# Tuning an antibody against a pyruvate kinase C-terminal domain-containing protein

The target was a pyruvate kinase C-terminal domain-containing protein from the bacterial candidate phyla. The binding site was a largely helical surface, rich in lysine and dotted with acidic and hydrophobic side chains.

Target sequence: MKHEVYYWARPGKQNTDKTMEVALKRGKQLKIKHFVVASCSGYTTKRLLKKGEGISIISVSHQVGFRTSGQSEMSKKTEEYLTKKGVTVYTGTHFFGGLGRAIRFRFGGLEVEELAANTLRILGQGVKVAVEIAIMALDAGLIPYDKEVISIGGTGQGADTAIVCLPKHGKEFFSFDVREIICKPRLRK

The starting antibody Fv: VH: QVQLVQSGSEVKKPGASVKVSCKASGYNFDYYEYSWVRQAPGQGLEWMGWIESNDGEVKYGNNLQGRVTVTTDTSTATAYMEVRSLTSDDTAVYYCARTEFEKGDMLLDVWGQGTLVTVSS VL: DVVMTQSPLSLPVTLGQPASISCRSSQSLDDILGNTSLNWFQQRPGQSPRRLIYKVSNRASGVPDRFSGSGSGTTFTLKISRVEAEDVGIYYCMQSDDYKATFGQGTKVEIK

The two are predicted to dock like this:
Amino acid sequence: MKHEVYYWARPGKQNTDKTMEVALKRGKQLKIKHFVVASCSGYTTKRLLKKGEGISIISVSHQVGFRTSGQSEMSKKTEEYLTKKGVTVYTGTHFFGGLGRAIRFRFGGLEVEELAANTLRILGQGVKVAVEIAIMALDAGLIPYDKEVISIGGTGQGADTAIVCLPKHGKEFFSFDVREIICKPRLRK
Amino acid sequence: QVQLVQSGSEVKKPGASVKVSCKASGYNFDYYEYSWVRQAPGQGLEWMGWIESNDGEVKYGNNLQGRVTVTTDTSTATAYMEVRSLTSDDTAVYYCARTEFEKGDMLLDVWGQGTLVTVSS
Amino acid sequence: DVVMTQSPLSLPVTLGQPASISCRSSQSLDDILGNTSLNWFQQRPGQSPRRLIYKVSNRASGVPDRFSGSGSGTTFTLKISRVEAEDVGIYYCMQSDDYKATFGQGTKVEIK
């Protein structure tokens, strides 16, 4: 099988629209209907929604309390808008940042979740995010098991990375199958 | 019925600002974007920008040099457009249009009646 | 910026005869998904613009079937199969690539 991989010059939000285009194109080619997208404010999800048709979108936001205890970073108006447009908005504990982070904060050290996350970051922040949100969506029952999905992550805000993956539950992390990198930044910074 | 009703015509001096309102009725204001388009006398249409009502995200045309600000007030279902530092070249009819994107296409499906802004000394 | 160039700028027509308006873009309007964001608007004298055609060839609700759009890449055409008196006005093409919009200069359609 031969297919193009797109490399952006630098990471970040400026790549969002092109990332959505190439992800949607690959999804049509592979007949993949499930898209998982990281979006803390809803900006990234809206850009996918504006270009997509006939796809199921799972928007994974930061966990409640990520920045401010008890508060979501996505406004209620944005969540209602996305829900009205058929997007599933999911908020939950970050796969790589849950209990391991609490243990580090209380006792110090490097936790295995953090090591796994930093290993994935060798391929860029967007690849780490794309893997993370696909696991979270699967563990929440929001995407089908044993079927390919397209997962979209980024660096900071927006999107710069899209993968084709066969997601596995968090307990089966090492069986997670990244089948294609559709796009990513050429540079990590 | 679905409609956009704009504020009345205005006469301004050079260097002043103008703020045009666009009130929506007959649908949920928060589910749409709002574009502003102007038309100088005897000339064509110029797209000025759009705003997402639900979060305030904006996109502006390249030729306006940062003099334009668009806003919304969801509690009154009203979109606003302000042009600062007016010159005679800003004399135009200003239209608002309800905006929606479909497969990346910008759909301007409902238009206001237009607001004439005249800039003269 | 994408530049949209219409021709002709003035189009005198005879009632009941066909009319054709051309619109050319400075770059391709086709995206990699196979979608093309090219729209046509009609502005009757003294009225606000109204949408006629979206995505090259789709008629908006309430637009008579005598209006049709075609084209791809950089070249697009609006056709009126049989011009009626109510078709007098100015016709604009608009591209909306990259979430920004650019209009053509307009084509004034008048009855001879």

Every structure and binding effect here was predicted by computer, not measured. Antibody residues carry H: (heavy) or L: (light) and are numbered sequentially along each chain; unprefixed residues are the target's.

In the starting model, heavy-chain acids paired with Lys46, Lys50 and Lys85, while the light chain's CDR-L1 lay against the helix spanning Glu21 to Lys25. Each round mutated the running best.

## Round 1: H:K103Y

With H:K103Y introduced, binding was predicted to weaken. In CDR-H3, H:Lys103 had formed a salt bridge with Glu53. Tyrosine kept the backbone hydrogen bond to Lys50 and rested against Gly52 and Glu53, but the extra packing apparently could not replace the charge pair.

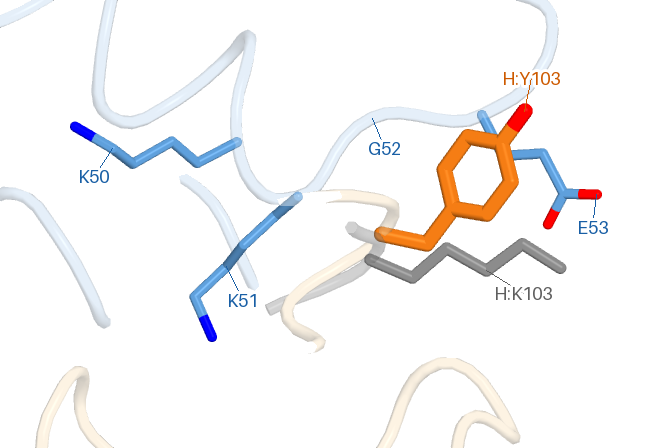
H:K103Y near Lys50 and Glu53, with the old side chain in gray, the new one in orange and target residues in blue. The close-ups each come from a single predicted structure, whose polar contacts are dashed; the text follows the consensus of the predictions, so the two can differ.

## Round 2: H:D30S/H:S53A/L:I32V/L:Y99F

Computed for H:D30S/H:S53A/L:I32V/L:Y99F: weaker binding. In CDR-H1, H:Ser30 lost aspartate's glancing contact with Lys77, while H:53 in CDR-H2 had no stable contact either way. The shorter L:Val32 in CDR-L1 no longer reached Val22, and L:Phe99 in CDR-L3 kept tyrosine's packing partners. No single mutation could be blamed.

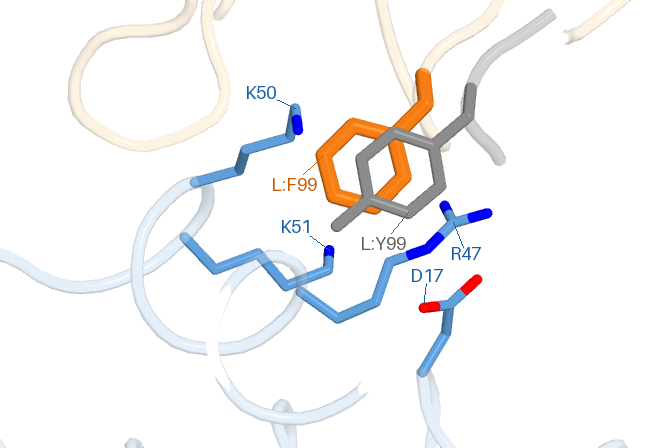
L:Y99F beside Asp17, Arg47, Lys50 and Lys51.

## Round 3: H:E102Y

Think of H:E102Y as a neutral mutation for predicted binding. This CDR-H3 glutamate had only grazed Lys50, whereas tyrosine lay against Glu53 and hydrogen-bonded to it. The added contacts brought no clear benefit, so the starting design remained the running best.

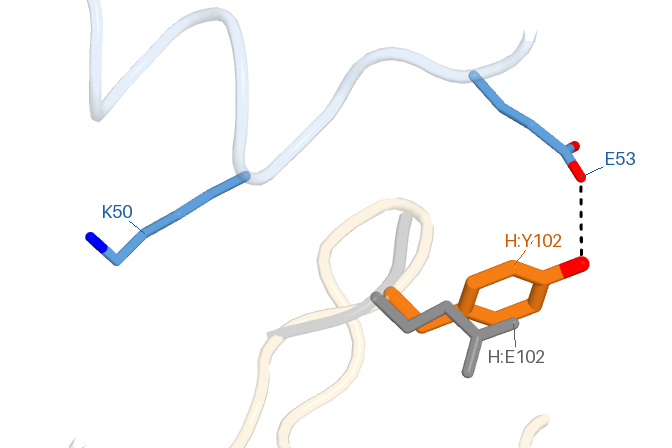
H:E102Y with Lys50 and Glu53.

## Round 4: H:N54P

Status of H:N54P: predicted affinity improved, making this the new running best. In CDR-H2, asparagine had hydrogen-bonded to Lys46 and leaned on Lys77 and Tyr81. Proline bonded to Lys46 through its backbone and extended the packing to Thr78. Next door, H:Asp55 traded its Lys46 salt bridge for hydrogen bonds to Ser75 and Thr78.

Proline restricts the backbone, and may have held the loop in a shape suited to this patch. The gain came despite losing the H:Glu100 salt bridge to Lys85.

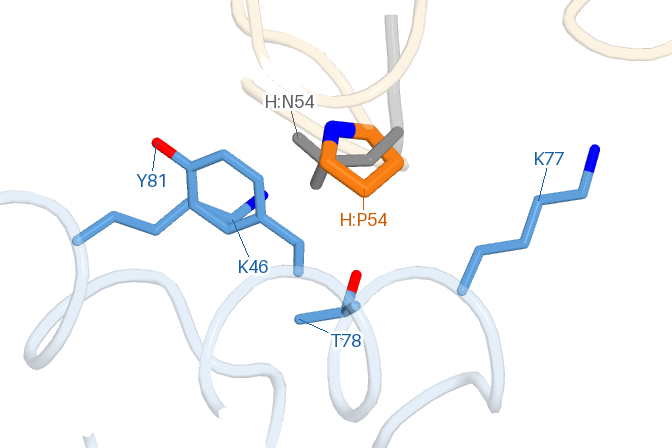
H:N54P among Lys46, Lys77, Thr78 and Tyr81.

## Round 5: H:E52Q

When H:E52Q was introduced, modelled binding weakened sharply. This CDR-H2 glutamate had formed salt bridges with Arg47 and Lys50. Glutamine, similar in size but neutral, hydrogen-bonded to Lys46 instead, and H:Asp55 let go of Ser75 and Thr78. The basic cluster seemed to need a real negative charge here.

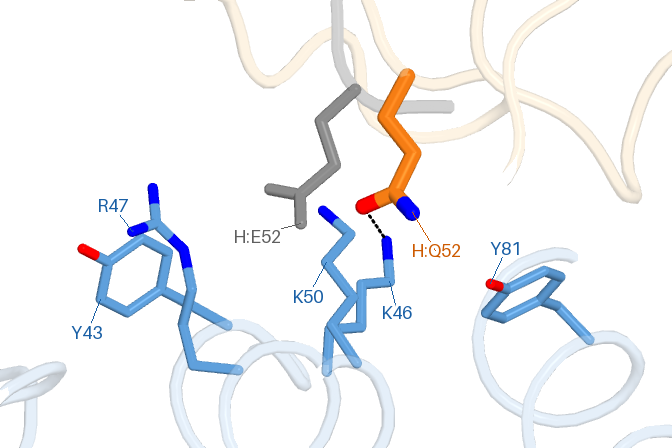
H:E52Q facing Lys46, Arg47 and Lys50.

## Round 6: H:Y31H

Computed for H:Y31H: looser binding to the target. In CDR-H1, tyrosine had lain against both Tyr81 and Lys84, but histidine kept only Lys84. The smaller, more polar ring probably covered this helix less well. Some CDR-L1 contacts with Glu21 also disappeared.

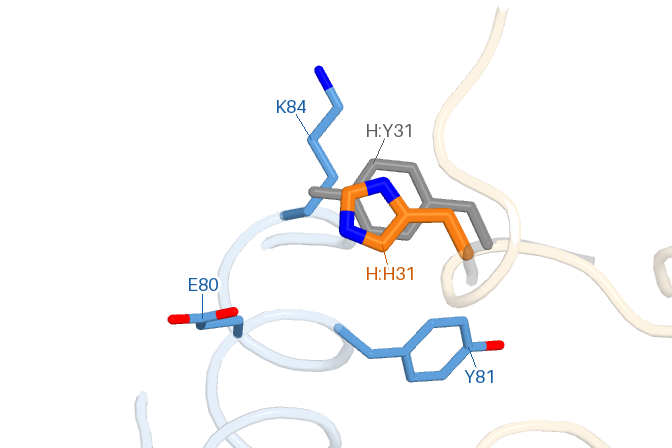
H:Y31H beside Tyr81 and Lys84.

## Round 7: L:L33F

Think of L:L33F as a major downgrade to predicted binding. The CDR-L1 leucine had nestled against Glu21, Leu24 and Lys25. With phenylalanine, the antibody could not be placed reliably on the target. A rigid ring may have been too bulky, though there were no dependable contacts to confirm that.

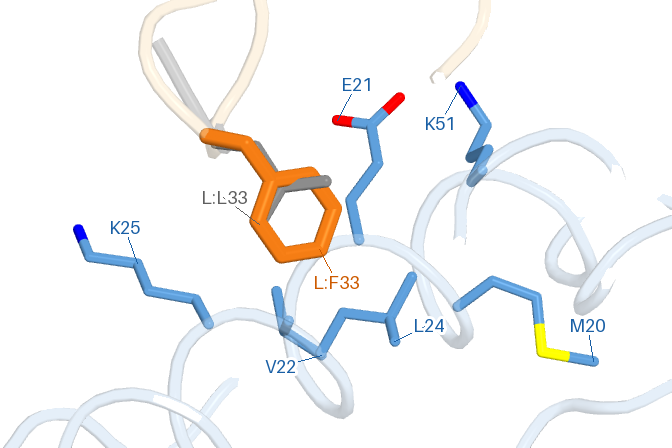
L:L33F laid onto the earlier design's pose, near Glu21, Leu24 and Lys25.

## Round 8: L:D31I

Status of L:D31I: predicted affinity fell far below the running best. This CDR-L1 aspartate had sat against Glu21, an apparently unfavorable meeting of like charges. Isoleucine removed that pairing but made no lasting contact, and L:Ile32 lost its backbone hydrogen bond to Glu21. Aspartate may have supported the loop's shape; the contacts alone did not explain so large a drop.

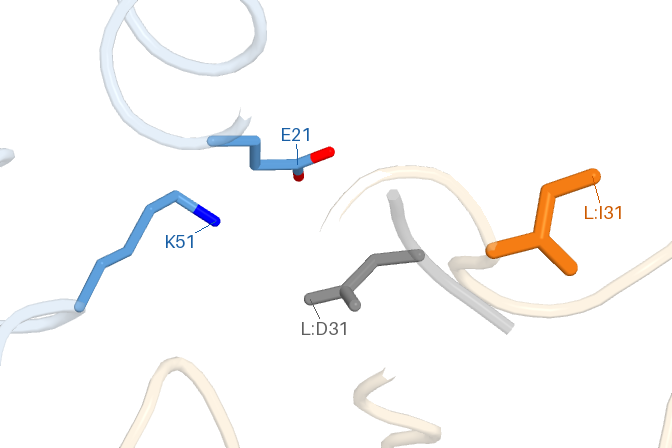
L:D31I with Glu21 and Lys51.

## Round 9: H:D55E

With H:D55E introduced, binding was predicted to improve, and the mutation joined H:N54P in the running best. Glutamate preserved aspartate's hydrogen bonds to Ser75 and Thr78, while its backbone and that of H:Ser53 gained hydrogen bonds to Lys46. The longer side chain perhaps let CDR-H2 settle against the lysine without releasing those hydroxyls.

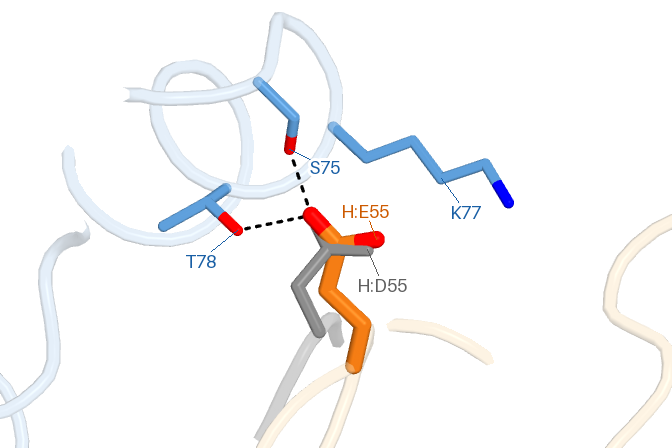
H:D55E near Ser75, Lys77 and Thr78.

## Round 10: H:Y31L/H:S53D/L:I32P/L:L33R

Computed for H:Y31L/H:S53D/L:I32P/L:L33R: much weaker binding. No trustworthy pose emerged. Previously, H:Tyr31 had contacted Tyr81, Lys84 and Lys85, H:Ser53 had bonded to Lys46, and L:Ile32 and L:Leu33 had covered the Glu21 helix. Proline lacks a backbone NH, and arginine could have repelled Lys25, but neither explanation was tested separately.

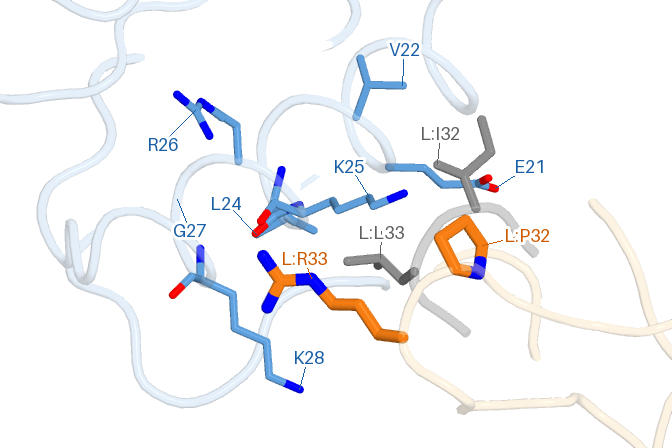
L:L33R and L:I32P laid onto the earlier design's pose, near Glu21, Val22, Leu24 and Lys25.

## Round 11: H:E33D

Think of H:E33D as a downgrade to expected binding. The shorter CDR-H1 acid kept its salt bridge with Lys50, and new ones appeared from H:Asp30 to Lys77 and H:Glu52 to Arg47. However, backbone hydrogen bonds from H:Tyr31 to Lys85 and H:Ser53 to Lys46 vanished. In this background, the rearrangement apparently cost more than it returned.

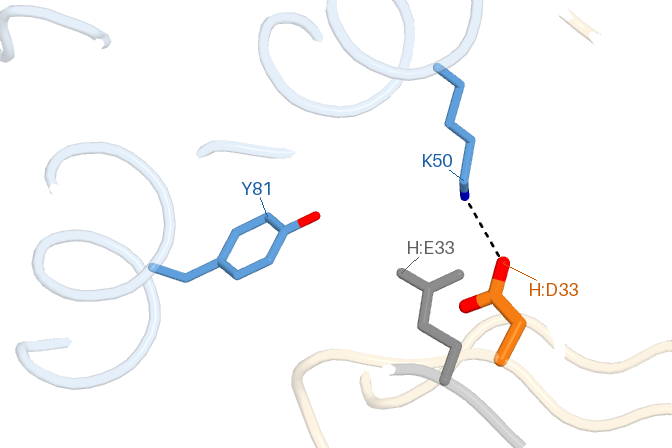
H:E33D with Lys50 and Tyr81.

## Round 12: H:E102Y

Status of H:E102Y, now alongside H:Pro54 and H:Glu55: predicted affinity was about unchanged, and the running best stood. Tyrosine again exchanged a faint Lys50 contact for packing and a hydrogen bond with Glu53. H:Glu52 gained a salt bridge to Arg47, but H:Lys103 lost its backbone bond to Lys50, so the changes may have cancelled.

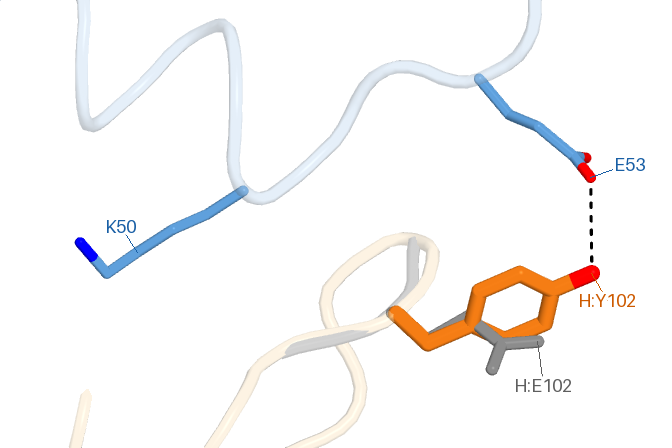
H:E102Y beside Lys50 and Glu53.

## Round 13: H:E33D/H:E55D/H:E57M/H:E102Y

When H:E33D/H:E55D/H:E57M/H:E102Y was introduced, modelled binding improved, and the whole set was carried forward. H:Asp33 still paired with Lys50, the restored H:Asp55 held Ser75 and Thr78, and H:Tyr102 engaged Glu53. In CDR-H2, H:Met57 gave up glutamate's salt bridges to Lys13 and Arg47, packing against Tyr43 and Arg47 instead. H:Asp30 and H:Glu52 gained salt bridges to Lys77 and Arg47, respectively.

Methionine's flexible, nonpolar chain plausibly suited the tyrosine ring and arginine stem. Still, it was never tested alone, so the credit belonged to the combination, whose other members had looked neutral or less favorable individually.

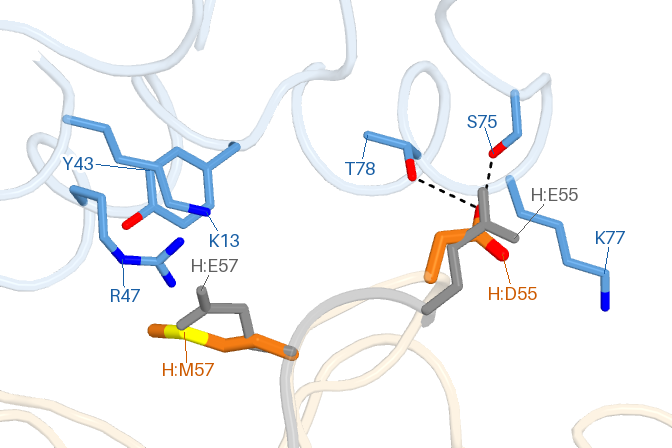
H:E55D and H:E57M with Tyr43, Arg47, Ser75 and Thr78.

## Round 14: H:D55L

Computed for H:D55L: far weaker binding. Leucine could not hydrogen-bond to Ser75 or Thr78 and settled against Tyr43, while H:Pro54 lost its backbone bond to Lys46. Since aspartate and glutamate had both engaged those hydroxyls, the missing carboxylate was the likely cause. The running best stayed unchanged.

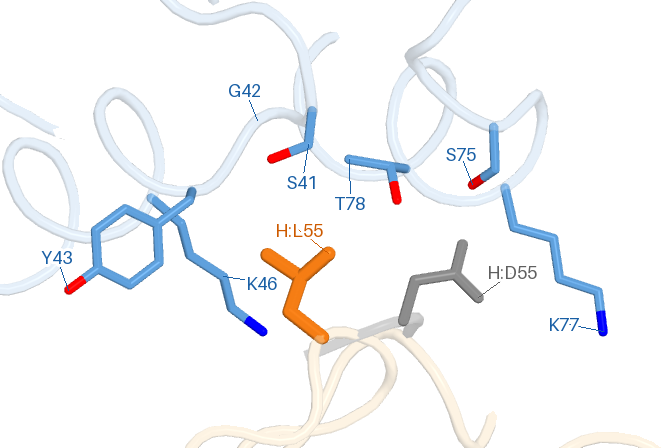
H:D55L near Tyr43, Lys46, Ser75 and Thr78.

## The final design

The best design came from round 13 and differed from the start by H:E33D/H:N54P/H:E57M/H:E102Y. Its interface was modelled with confidence, and its predicted binding was far better than the start's.

Final sequences: VH: QVQLVQSGSEVKKPGASVKVSCKASGYNFDYYDYSWVRQAPGQGLEWMGWIESPDGMVKYGNNLQGRVTVTTDTSTATAYMEVRSLTSDDTAVYYCARTEFYKGDMLLDVWGQGTLVTVSS VL: DVVMTQSPLSLPVTLGQPASISCRSSQSLDDILGNTSLNWFQQRPGQSPRRLIYKVSNRASGVPDRFSGSGSGTTFTLKISRVEAEDVGIYYCMQSDDYKATFGQGTKVEIK

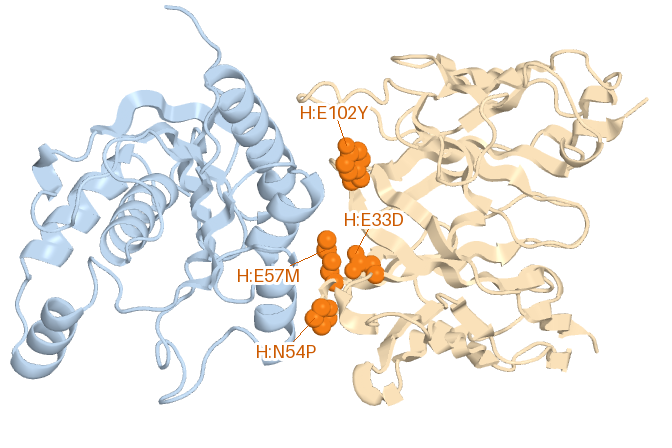
The final complex, with the target in pale blue, the binder in pale orange and side chains that differ from the start as orange spheres.

## What this target wants

The predictions favored acids facing the basic center: glutamate at H:52 for Arg47 and Lys50, and an acid at H:33 for Lys50. They also favored proline at H:54, followed by a carboxylate at H:55 for Ser75 and Thr78. Aspartate at H:33 and methionine at H:57 were supported only as part of a combination, and tyrosine at H:102 was neutral alone.

Around that center, the models preferred tyrosine at H:31 against Tyr81 and Lys84, lysine at H:103 opposite Glu53, and the original L:Asp31, L:Ile32 and L:Leu33 along the Glu21 helix, although L:Ile32 was never changed alone. They argued most strongly against neutralizing H:52, putting an aromatic ring at L:33, or replacing the acid at H:55 or L:31 with a hydrophobic side chain, even where like charges seemed to clash.